User: The target is a GyrI-like domain-containing protein from Eubacteriales: MKLIELPALPIAFLRRTGPYGPENRALVERLKRLARDADLLDAGSVIFCAAWDDPACTPPEACRYDACLVLRLAARLPDTRSGYLPDGRYVCFTVPHTPEALSEIYGTAVRTVGCCGLSADPSRPMLEAYPLSLVQRGRCQFYVPVL

The starting nanobody, numbered sequentially along its chain, is: QVQLQESGGGLVMTGGSLRLSCAVSGRTDSLFLMAWFRQAPGKEREFVSGMILSGGRTYSADSVKDRFTISRDKTKNTVYLQMNSLKPEDTAVYYCAAFDPDSFYGFKSASSVSYWGQGTQVTVSS

How does it sit?

Model: CDR1's Phe32 rests against target Val70, Leu71 and Arg72. CDR2 covers target Pro7, Ala8 and Pro10 and reaches Asp87, while CDR3 lies along target Glu5, Leu6 and Leu9. All structures and outcomes here are predicted, not measured.

User: Say we engineer in F32M+S54A+G55S. Gain, loss, or no real change in binding?

Model: A predicted gain, making this the parent sequence. Met32 trades target Leu71 for Val46, Ala54 settles against target Arg72 and Leu73, and Ser55 makes no lasting contact. No substitution can be credited alone.

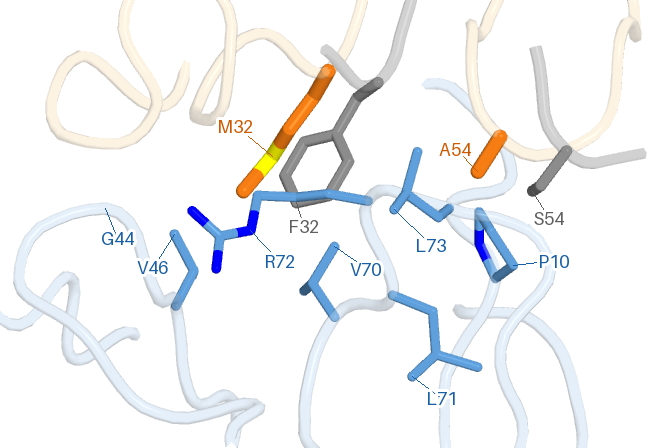
F32M and S54A near target Val46, Arg72 and Leu73, with old side chains gray, new ones orange and target residues blue. These views use one predicted model apiece and draw its polar contacts as dashes; some don't hold up in repeat predictions, and the text doesn't count them.

User: Is S30W+A54I+F107K harmful or helpful?

Model: Very harmful, the prediction suggests. No reliable pose emerges, so the cause is uncertain. Positions 30 and 54 both grow beside target Arg72, and the binder loses the ring lying on target Pro7.

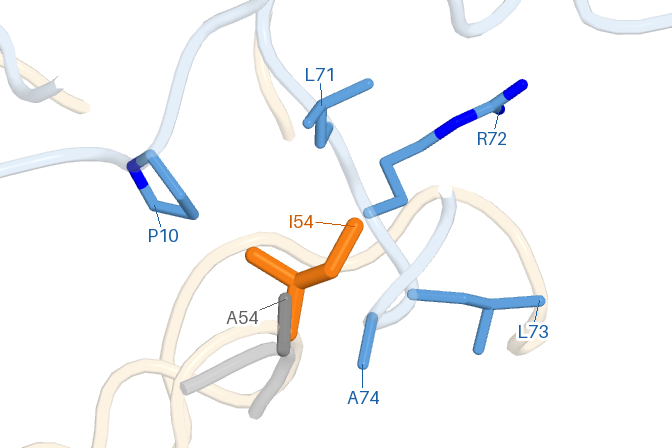
A54I overlaid on the parent pose, near target Arg72 and Leu73.

User: Your verdict on I52F+Y59F: a help, a hindrance, or neither?

Model: A major predicted hindrance, with no trustworthy pose. Phe52 may crowd target Pro7, and Phe59 lacks the hydroxyl that presumably supplies the hydrogen bond to target Ala8's backbone.

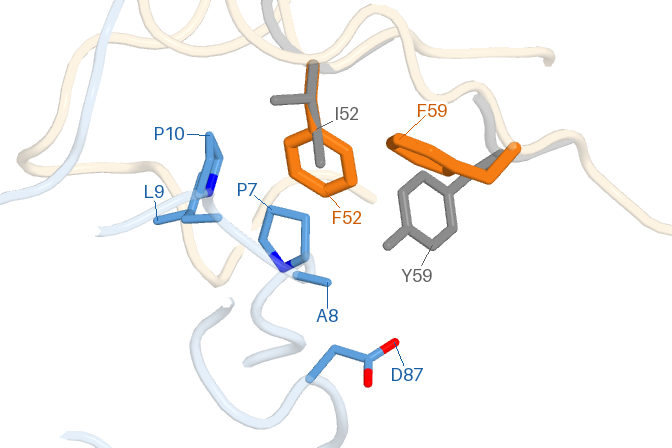
I52F+Y59F overlaid on the parent pose, near target Pro7, Ala8 and Asp87.

User: Explain what R57T+G106I+F107M does to binding.

Model: It severely impairs predicted binding, leaving the placement unresolved. Threonine cannot reproduce Arg57's salt bridge to target Asp87, and methionine offers target Pro7 no flat ring. Replacing Gly106 might also strain CDR3.

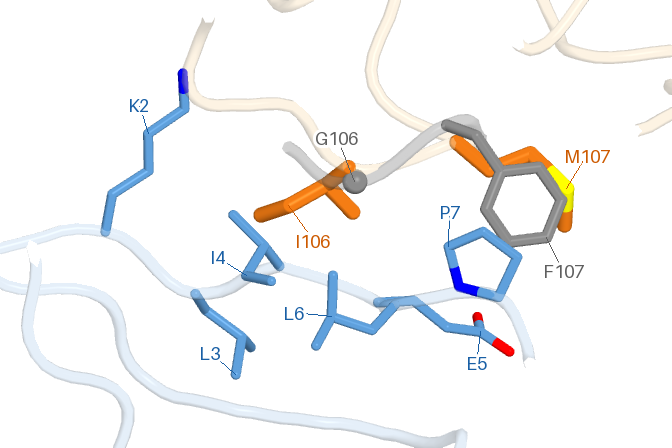
G106I and F107M overlaid on the parent pose, near target Glu5 and Pro7.

User: Say we introduce L31H+Y105M+G106L. Gain, loss, or no real change?

Model: A large computed loss, without a dependable pose. The replaced residues have little or no target contact, so contacts don't explain it. The binder's loop may need Gly106's flexibility.

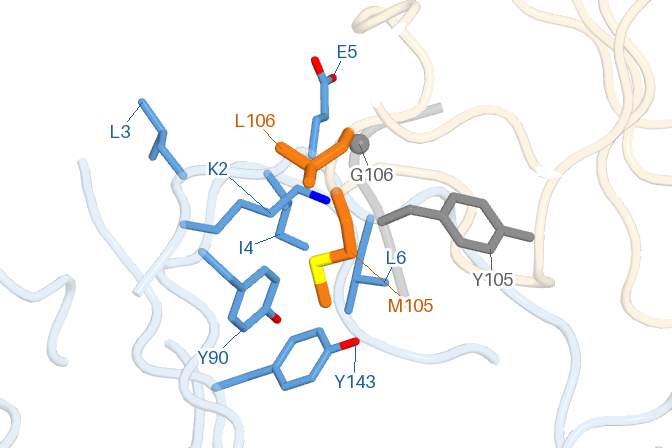
Y105M and G106L overlaid on the parent pose, near target Ile4, Leu6 and Tyr143.

User: Is R57K+D102G+F107I harmful or helpful?

Model: Very harmful, as modelled, and no clear pose forms. The substitutions alter the binder's salt-bridge partners for target Asp87 and Arg137 and remove its ring on target Pro7. Their effects can't be separated.

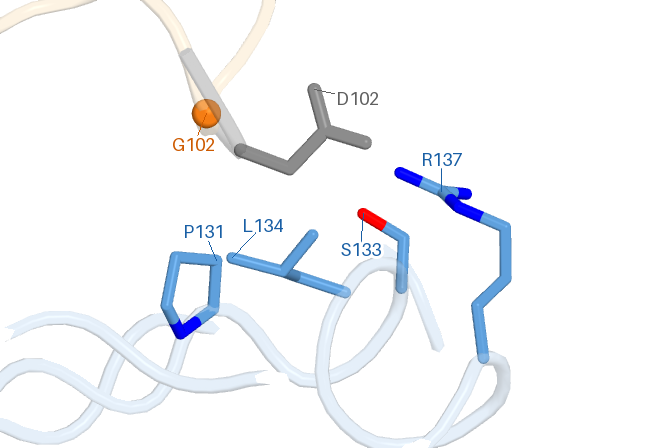
D102G near target Pro131 and Arg137.

User: What is your verdict on R57G+Y59E+Y105G?

Model: A severe predicted hindrance, with the binder's position uncertain. Arg57's salt bridge to target Asp87 goes, and Glu59 brings a potentially repulsive negative charge nearby. Two new glycines may also loosen the loops.

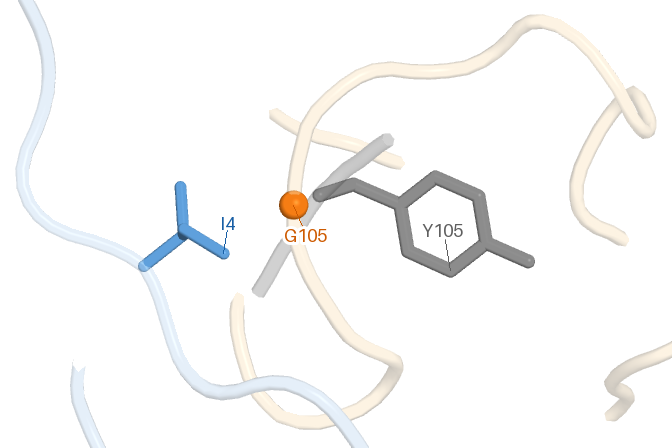
Y105G overlaid on the parent pose, near target Ile4.

User: Explain what M32F+F107W does.

Model: It greatly enhances predicted binding and becomes the parent sequence. The restored Phe32 nestles against target Leu9, Pro10 and Val70. Trp107 still covers target Pro7 and adds a hydrogen bond to Glu5's backbone, something phenylalanine's ring cannot do. Binder Leu31 also gains a backbone hydrogen bond with target Leu73. Both rings plausibly suit these nonpolar surfaces, though neither is tested alone.

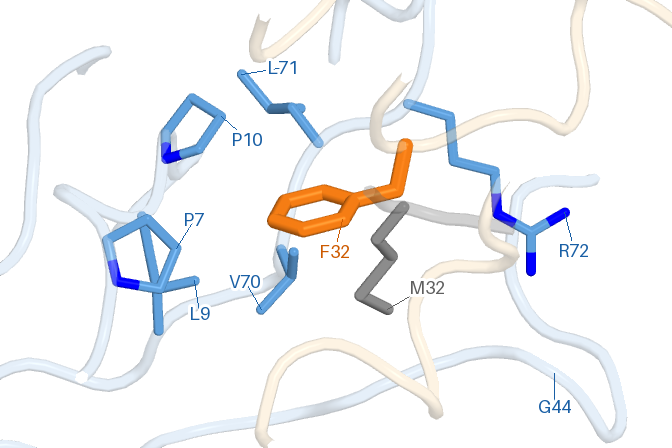
M32F near target Leu9, Pro10 and Val70.

User: Say we make F32L+F104V+Y105W. Gain, loss, or no real change?

Model: A large predicted loss. Binder Phe104 covers a hydrophobic patch of target Leu6, Leu9, Val46, Phe48 and Tyr143, where the shorter valine finds no hold. Trp105 takes over part of it, seemingly too little, while Leu32 loses target Leu9 and Pro10.

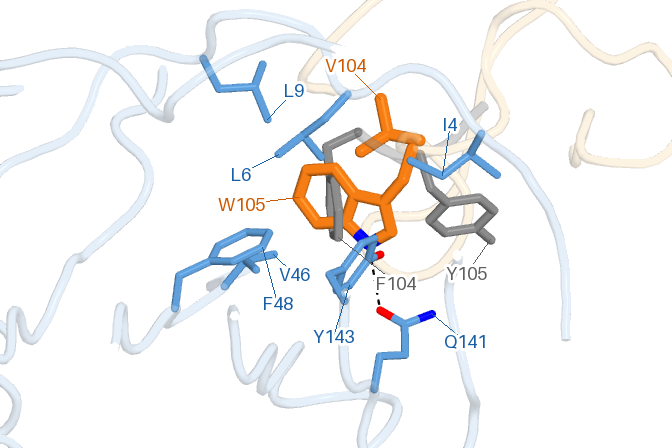
F104V and Y105W near target Leu6, Val46, Phe48 and Tyr143.

User: Is S109E+S114N harmful or helpful?

Model: Helpful, by prediction, so it becomes the parent sequence. Neither position holds onto the target before or after. Binder Asp102 gains a hydrogen bond to target Ser133, but the contacts offer no direct explanation.

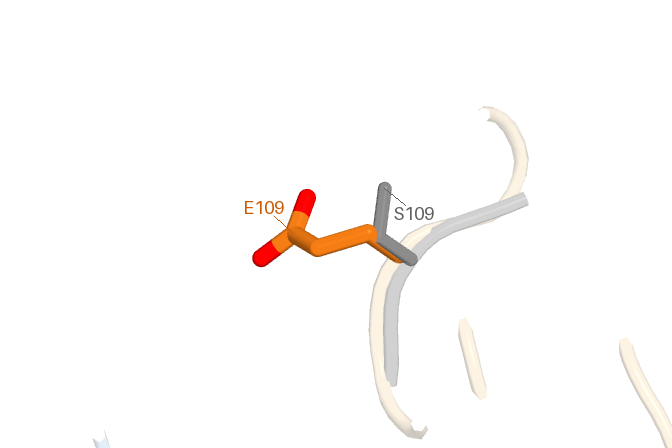
S109E, with no target residue close enough to draw.

User: Your verdict on F99L+D100G+D102A: help, hindrance, or neither?

Model: A predicted help, and the new parent sequence. Positions 99 and 100 form no lasting contacts, while Ala102 gives up the bond to target Ser133 and only grazes Gly44 and Val46. Contacts don't account for the gain; loop shape or reduced negative charge might.

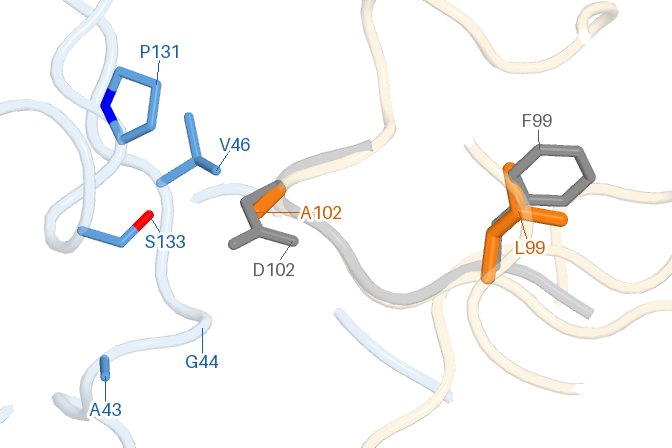
D102A and F99L, with target Gly44, Val46 and Ser133.

User: Explain what Y59I+E109D does to binding.

Model: It impairs modelled binding. Ile59 loses tyrosine's contact with target Pro7 and its hydrogen bonds to Ala8's backbone and Asp87. That probably matters more than Asp109 losing a faint contact with target Lys2.

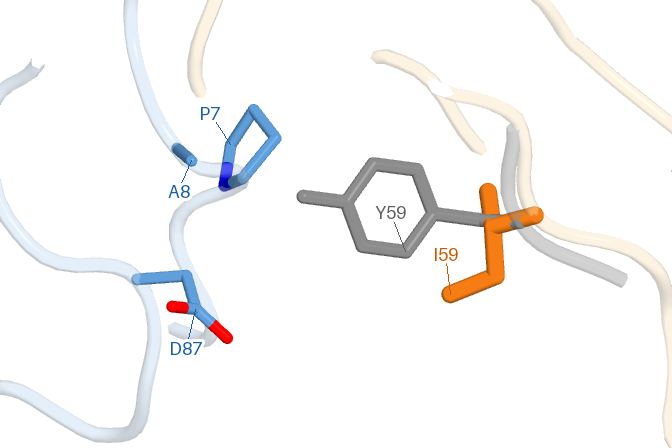
Y59I near target Pro7, Ala8 and Asp87.

User: Say we engineer in S55G+Y105S. Gain, loss, or no real change?

Model: No real change is predicted, so the parent sequence stays. Gly55 loses contact with target Tyr84, while Ser105 rests on target Ile4, which tyrosine only brushes. Neither replaced side chain seems essential.

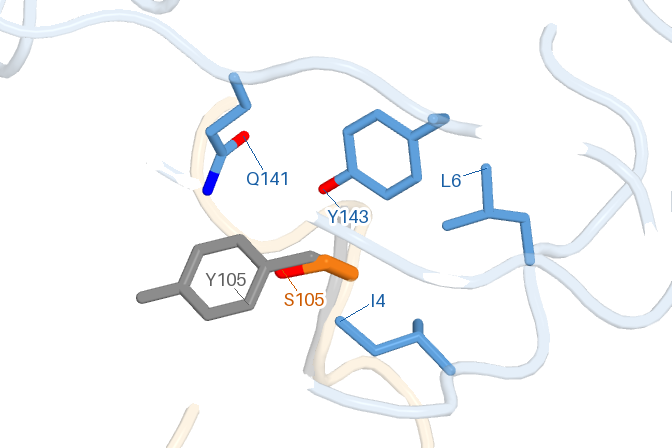
Y105S near target Ile4, Leu6 and Tyr143.

User: Is D29S+P101V+F104R harmful or helpful?

Model: Harmful, according to the prediction. Arg104 hydrogen-bonds to target Gln141 and Tyr143 but loses Leu9, and placing a charge on the hydrophobic patch probably costs more than those bonds return. Val101 adds contacts with target Val46 and Val70, and Ser29 stays peripheral.

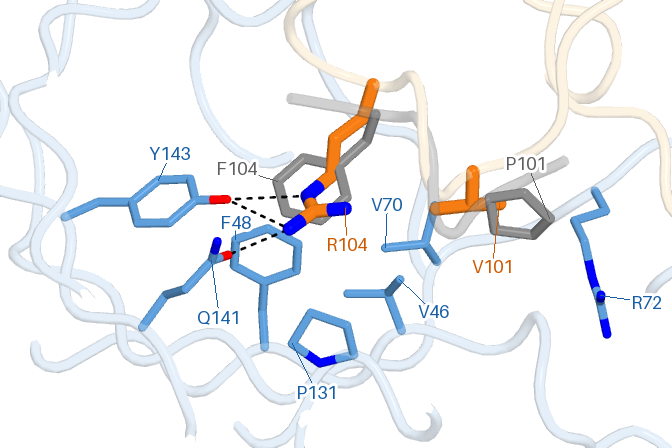
F104R and P101V near target Val46, Phe48, Val70 and Tyr143.

User: What is your verdict on G100E+Y105W?

Model: A predicted hindrance. Glu100 skims target Gly44, Trp105 leans on target Ile4, and binder Ala102 gains a backbone hydrogen bond. Added contacts don't explain a loss; perhaps position 100 suits flexibility better than negative charge.

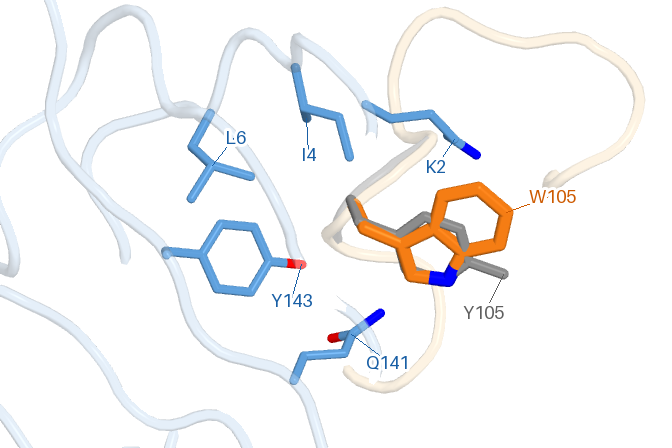
Y105W near target Ile4, Leu6 and Tyr143.

User: Explain what L31I+A54E does.

Model: It impairs predicted binding. Ile31 keeps the backbone bond to target Leu73. Glu54 gains a hydrogen bond to target Tyr84 but loses Leu71, and binder Phe32 slips off target Val70. A long, charged side chain may fit this largely nonpolar spot poorly.

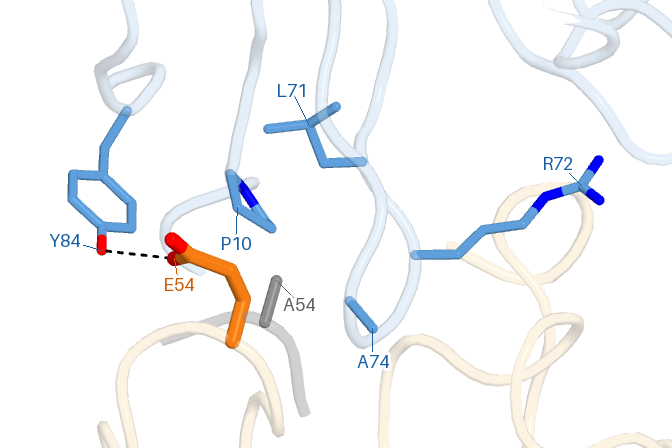
A54E near target Pro10, Leu71 and Tyr84.

User: Which design comes out best, and what does this target want?

Model: The best carries S54A+G55S+F99L+D100G+D102A+F107W+S109E+S114N: QVQLQESGGGLVMTGGSLRLSCAVSGRTDSLFLMAWFRQAPGKEREFVSGMILASGRTYSADSVKDRFTISRDKTKNTVYLQMNSLKPEDTAVYYCAALGPASFYGWKEASSVNYWGQGTQVTVSS

It is predicted to bind far better than the start, with a confidently modelled interface.

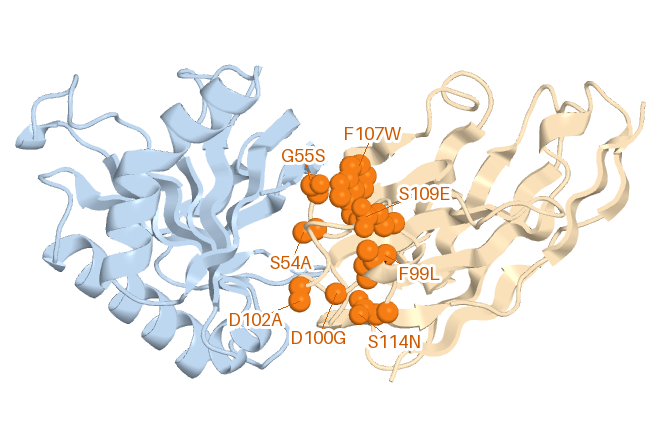
The final complex, with the target pale blue, the binder pale orange and side chains differing from the start as orange spheres.

The predictions favor four aromatic anchors on the binder: Phe104 on the hydrophobic patch around target Phe48; Phe32 against target Leu9, Pro10 and Val70; and Tyr59 and Trp107, which both cover target Pro7 and hydrogen-bond to nearby backbone.

Around them, the favored binder keeps aliphatic Ile52 and Leu53, a small Ala54, Arg57 against target Ala8, Leu31's backbone bond to target Leu73, and Lys108's salt bridge to target Glu5. Glycine seems to suit binder positions 100 and 106, while 55 and 105 tolerate smaller residues.

The predictions disfavor replacing the anchors with nonaromatic residues or putting charge at binder positions 54 and 104, even when new hydrogen bonds appear. Because every variant combines substitutions, each of these preferences remains an inference.